# Mutating a nanobody against an archaeal thiamine-binding protein domain

A loop proline offers a small nonpolar surface among the lysines and glutamates of this site on an archaeal thiamine-binding protein domain-containing protein.

Target sequence: MIIAELKIVPLGVSGTSLSSYVSKAVKEIKNSGVEYQVHATGTVIEAPSVEKVLKVTRKAHKAVLEAGAPRAITTLTFDERTDKEEKMSDRVKKSPSKIVKIHL

Starting nanobody (VHH) sequence: QVQLAESGGGLVQPGGSLRLSCSASGGISSFEIVGWYRQAPGKQRELVASIISKGGPRTNYADSVKGRFTISRDNVEKRVYLEMNNLKPEDTAVYYCNADDSYDDYWGQGTQVTVSS

All structures and binding effects are computed, and none is measured. Numbering is sequential along each chain, not by an antibody scheme.

Initially, that proline, target Pro48, meets binder Glu32 and Ile33 of CDR1 and Ile52 and Lys54 of CDR2. Binder Arg58 in CDR2 pairs with target glutamates, and CDR3 aspartates pair with target lysines. Each round mutates the parent, the best binder so far.

## I33W+S102Y

I33W+S102Y is predicted to impair binding. In the parent, Ile33 rests against target Pro48 and Lys52, and CDR3 Ser102 hydrogen-bonds to target Ser49. The aromatic replacements may be too bulky, but the variant cannot be placed reliably.

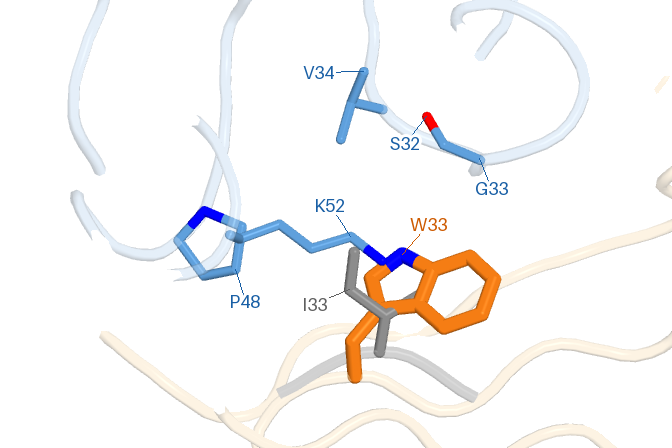
I33W beside target Pro48 and Lys52, with the old side chain gray, the new one orange and target residues blue. These views use one predicted model apiece and draw its polar contacts as dashes; the text goes by what most predictions agree on, which may be fewer bonds.

## E32S+I33M

Predicted affinity is essentially unchanged by E32S+I33M, so the parent stays. Binder Ser32 lacks the glutamate's hydrogen bond to target Ser49, while Met33 trades target Pro48 for Gly33 and Val34. Gains and losses may cancel.

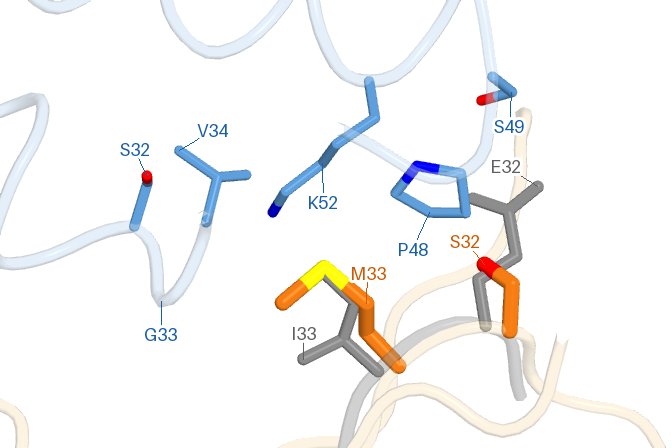
E32S+I33M with target Gly33, Val34, Pro48 and Ser49.

## K54M+R58I

With K54M+R58I, predicted affinity is lower. Parent Lys54 hydrogen-bonds to the target Pro48 backbone, and Arg58 forms salt bridges with target Glu46 and Glu85. Nonpolar side chains cannot supply these bonds, a plausible cost, though the new pose is uncertain.

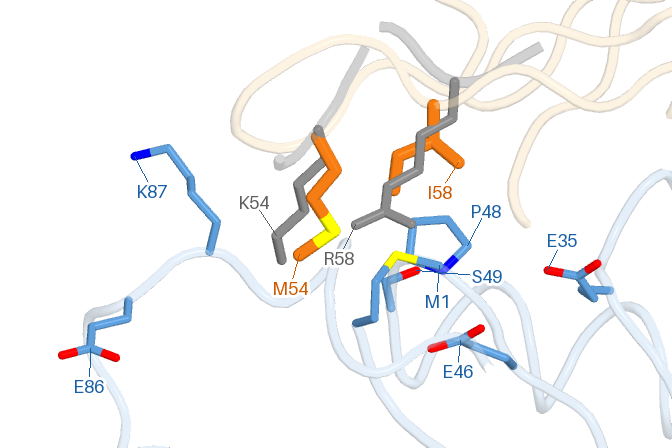
K54M+R58I with target Glu46 and Pro48.

## G55R+D100W

G55R+D100W lowers predicted affinity. Binder Gly55 only grazes target Glu85, whereas Asp100 pairs with target Lys52 and Lys55. No dependable pose emerges, but a bulky ring in place of the acid may fit poorly beside these lysines.

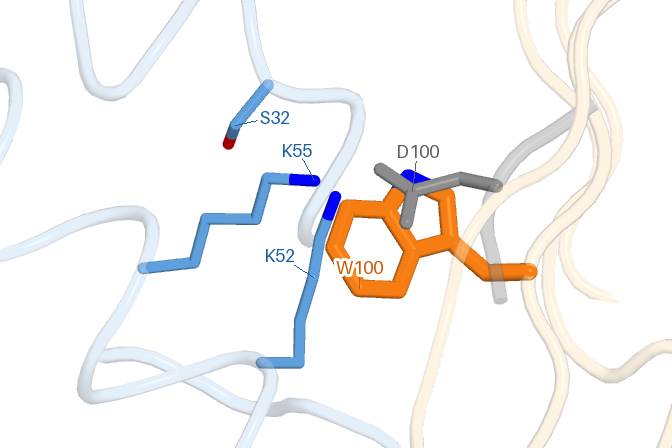
D100W with target Lys52 and Lys55.

## I33D+S102Q

I33D+S102Q is expected to impair binding. Aspartate brings charge where isoleucine covered target Pro48, and glutamine lengthens the side chain that bonded to target Ser49. Either could matter, and the new contacts are unresolved.

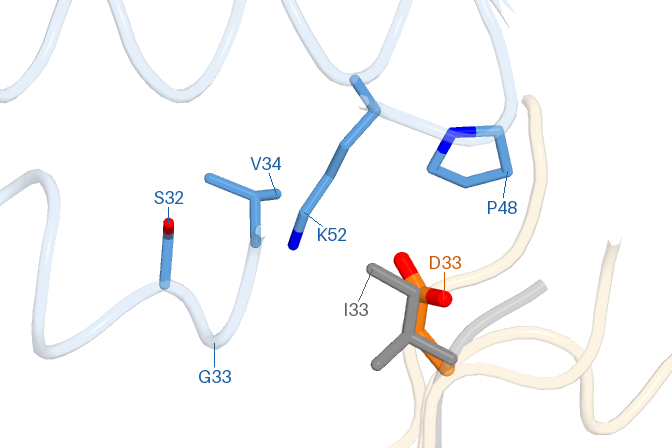
I33D with target Pro48 and Lys52.

## Y103W+D105F

With Y103W+D105F, predicted affinity falls. In the parent's CDR3, Tyr103 lies against target Glu51, and Asp105 pairs with target Lys55 and Lys59. Phenylalanine cannot form those salt bridges, which may contribute, although the variant's placement is unclear.

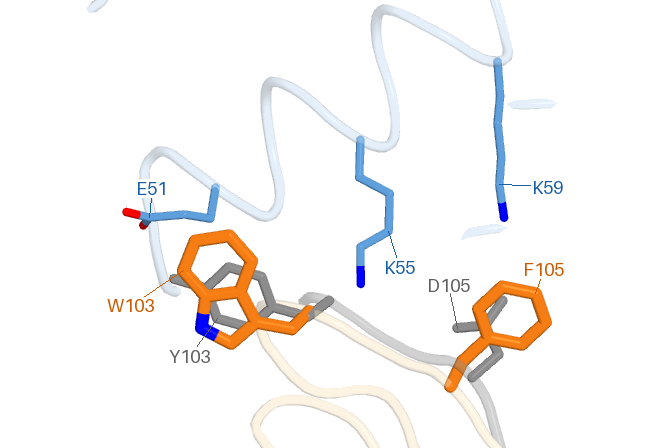
Y103W+D105F with target Glu51, Lys55 and Lys59.

## V34M+S102D

V34M+S102D leaves predicted binding about the same, and the starting design remains the parent. Binder position 34 makes no lasting target contact before or after. Asp102 keeps the hydrogen bond to target Ser49 but approaches the like charge of target Glu51, while binder Glu32 loses its own bond to that serine.

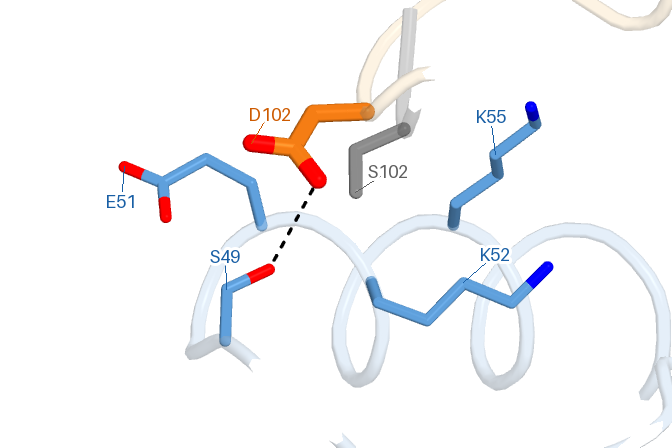
S102D with target Ser49 and Glu51.

## I33M+D105E

I33M+D105E is predicted to improve binding and becomes the parent. Binder Met33 contacts target Gly33 and Val34 in place of Pro48 and Lys52. Glu105 retains the salt bridge to target Lys59 but not Lys55, which now hydrogen-bonds to the binder's Asp101 backbone. Longer side chains of similar chemistry may fit better, but neither mutation is tested alone.

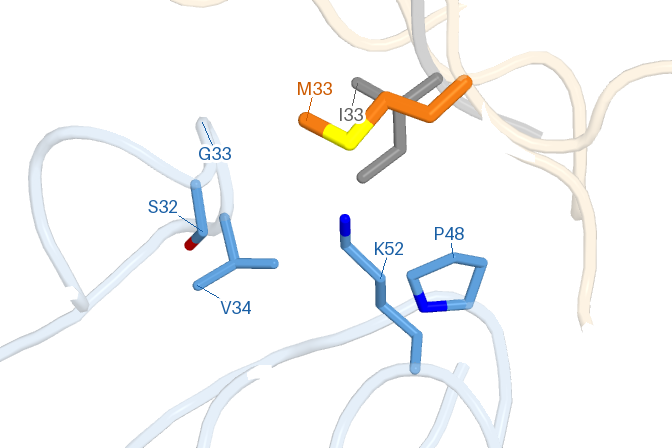
I33M with target Gly33, Val34, Pro48 and Lys52.

## E32Y+K54W

Predicted affinity is far lower with E32Y+K54W. Both parent residues touch target Pro48 and form hydrogen bonds to its loop. Large rings may crowd this loop, though there is no trustworthy pose to confirm it.

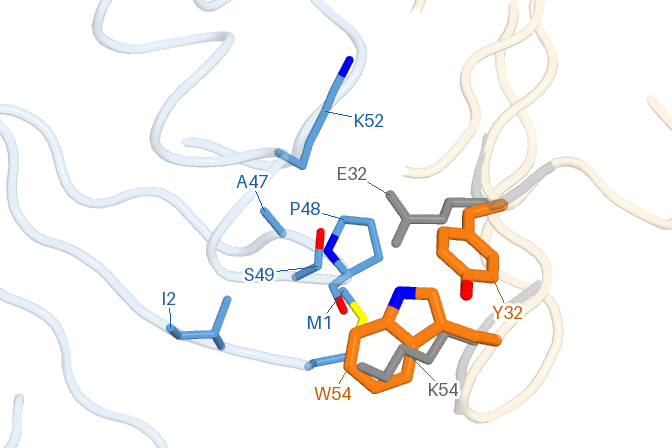
E32Y+K54W laid onto the parent's pose, with target Pro48 and Ser49.

## P57V+S102D

P57V+S102D has little effect on predicted affinity and is not retained. Neither residue at binder position 57 steadily contacts the target. Asp102 touches target Glu51 as serine did, and repulsion between the two acids may offset packing gained by binder Met33 and Ser50.

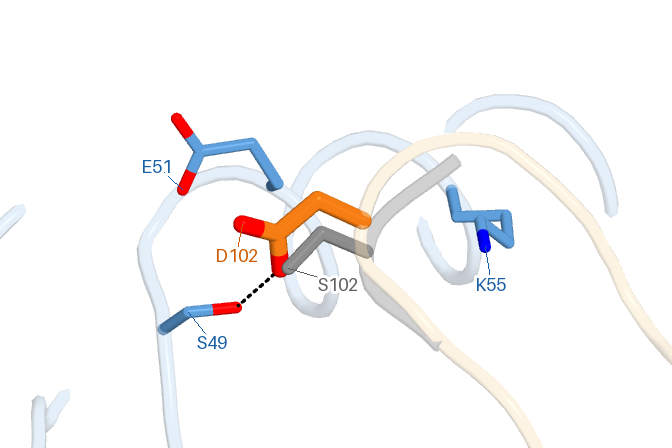
S102D with target Ser49, Glu51 and Lys55.

## S50N+D100N

Predicted affinity is higher with S50N+D100N, and both mutations carry forward. CDR2 Asn50 preserves the hydrogen bond to the target Gly33 backbone. Asn100 replaces the aspartate's salt bridges with a hydrogen bond to target Lys52, while binder Met33 gains contact with target Pro48 and Lys52. That added packing may outweigh the lost charge pairing.

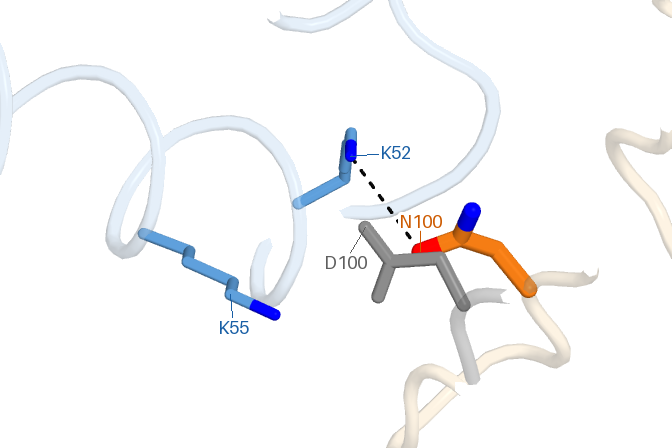
D100N with target Lys52 and Lys55.

## M33P+R58F

M33P+R58F is predicted to impair binding severely. Binder Pro33 keeps target Pro48 but loses Gly33, Val34 and Lys52. Phe58 leans on target Lys87, giving up the arginine's salt bridges to target Glu35 and Glu46. The pose shifts, perhaps because both anchors are weakened together.

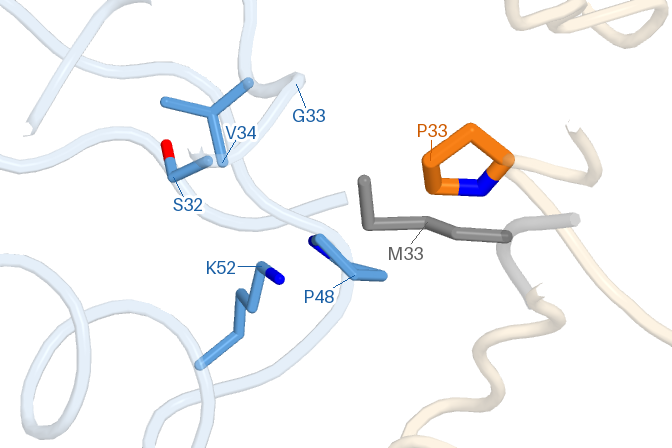
M33P with target Gly33, Val34, Pro48 and Lys52.

## I52T+Y103M

I52T+Y103M gives lower predicted affinity. The smaller binder Thr52 reaches target Met1 but no longer Glu35, and Met103 only brushes target Glu51, where tyrosine packed. Reduced packing and hydrogen bonds lost elsewhere may explain the decline.

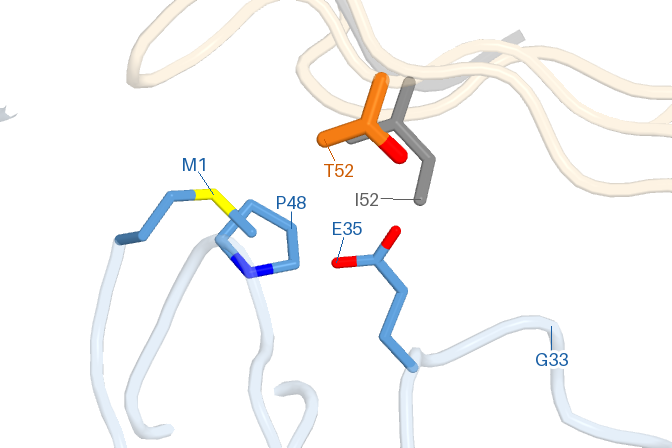
I52T with target Met1 and Glu35.

## R58K+N100G

Binding is predicted to weaken with R58K+N100G. Binder Lys58 preserves the salt bridges to target Glu35 and Glu46, whereas Gly100 loses the hydrogen bond to target Lys52. The contacts point toward glycine, but a cost from lysine cannot be excluded.

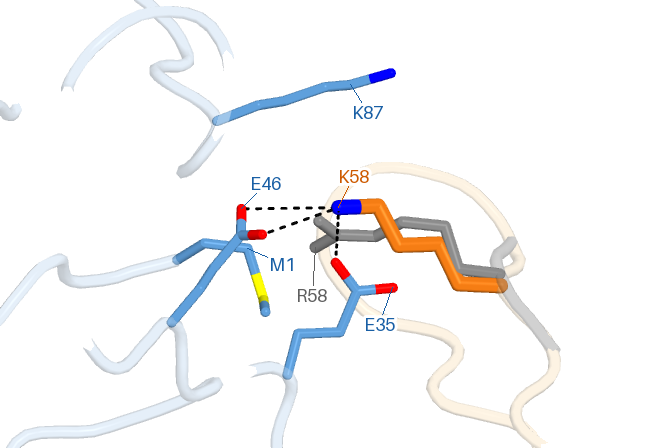
R58K with target Glu35, Glu46 and Lys87.

## M33L+N50Y

M33L+N50Y sharply lowers predicted affinity. Parent Met33 spans target Gly33, Val34, Pro48 and Lys52, and binder Asn50 hydrogen-bonds to the backbone of the same glycine. Branched leucine and bulky tyrosine may not fit this shared space, but the variant's pose is too uncertain to tell.

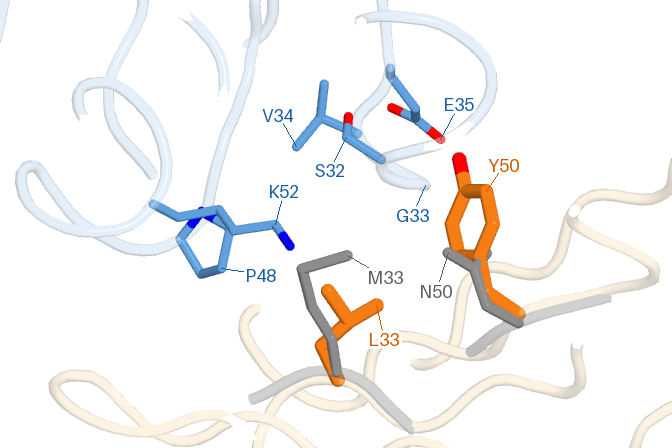
M33L+N50Y laid onto the parent's pose, with target Gly33, Val34, Pro48 and Lys52.

## E32S+G55N

E32S+G55N raises predicted affinity and gives the new parent. Binder Ser32 largely withdraws from target Pro48, while Asn55 in CDR2 reaches target Lys87, which glycine did not. In the framework, Leu47 gains contact with target Asn31 and Asp63 pairs with target Lys30, although Gln44 loses its bond to target Lys27. The benefit may be spread across the interface.

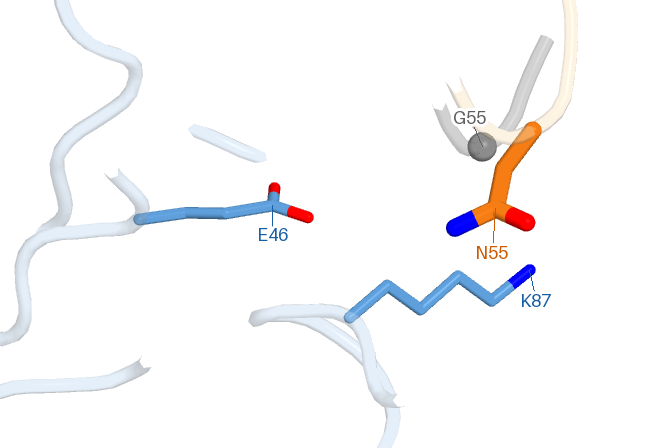
G55N with target Glu46 and Lys87, with the old binder laid onto the new pose.

## R58H+D101F

With R58H+D101F, predicted affinity is much lower. Binder His58 makes no lasting target contact, forfeiting the arginine's salt bridges to target Glu35 and Glu46. In CDR3, Phe101 also fails to engage, but the aspartate only grazed target Pro48 and Ser49. The shorter, mostly neutral histidine is therefore the likelier cause, though the two mutations are not separated.

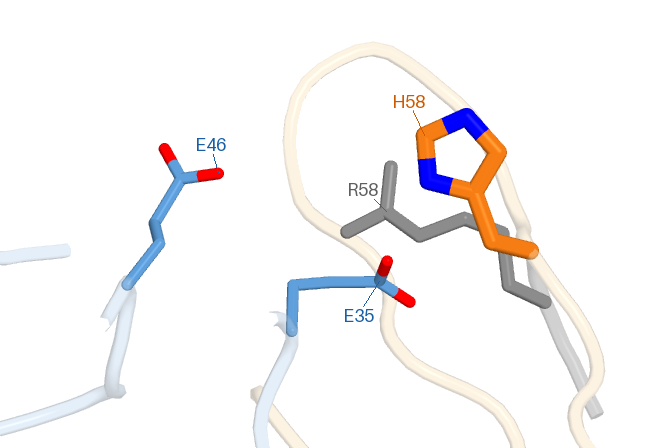
R58H with target Glu35 and Glu46.

## S30R+P57V

S30R+P57V is predicted to improve binding, and both mutations are kept. Neither binder position 30 in CDR1 nor position 57 in CDR2 holds a steady contact with the target, before or after. The contacts do not explain this gain.

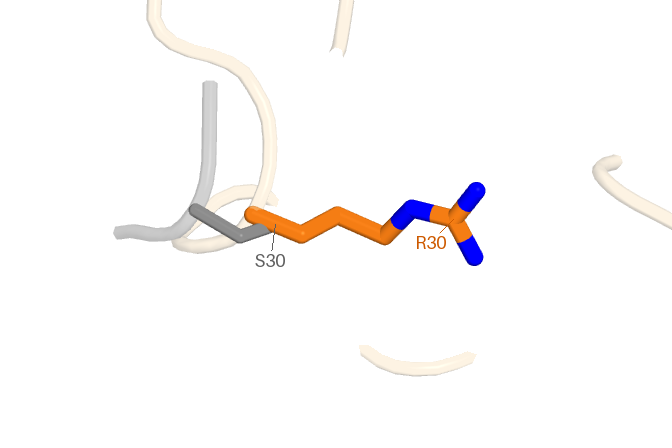
S30R, with no target residue near enough to be drawn.

## S30R+E32S+I33M+S50N+G55N+P57V+D100N+D105E

The best design overall combines these eight mutations. Its predicted affinity is far higher than that of the starting nanobody, and its interface is modelled with confidence.

Final sequence: QVQLAESGGGLVQPGGSLRLSCSASGGISRFSMVGWYRQAPGKQRELVANIISKNGVRTNYADSVKGRFTISRDNVEKRVYLEMNNLKPEDTAVYYCNANDSYDEYWGQGTQVTVSS

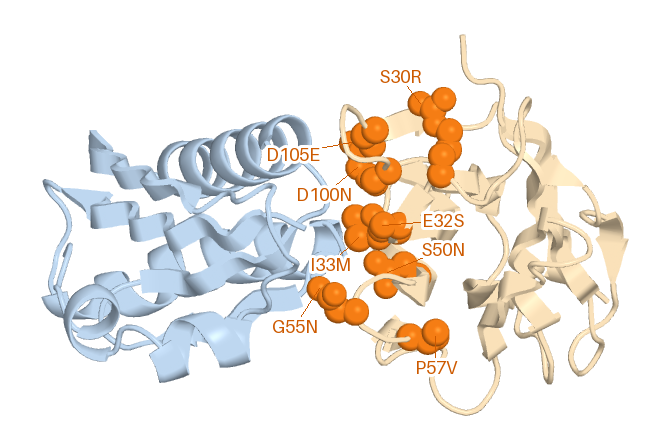
The final complex, with the target pale blue, the binder pale orange and the mutated side chains as orange spheres.

## What the target wants from a binder

At the center of the site, the predictions favor a flexible nonpolar side chain at binder position 33, where methionine covers target Val34 and Pro48. They favor modest polar residues nearby, with binder Asn50 bonding to the target Gly33 backbone and Asn100 resting on target Pro48. Because the mutations come in pairs, these individual preferences are inferences.

In CDR2, the favored pattern has arginine at position 58 to pair with target Glu46 and isoleucine at 52 to lie against target Glu35. Binder Lys54 pairs with target Glu85, and Asn55 touches target Glu85 and Lys87. In CDR3, the acids Asp104 and Glu105 both pair with target Lys55, and Glu105 also with target Lys52. The framework contributes too: Tyr37, Arg45 and Leu47 hydrogen-bond to target Asn31, the last two through their backbones, and Asp63 pairs with target Lys30.

The predictions disfavor removing the positive charge at binder position 58 and placing aspartate or proline at position 33. They also argue against adding aromatic bulk to this largely polar interface, since every variant that introduces tryptophan, tyrosine or phenylalanine has lower predicted affinity.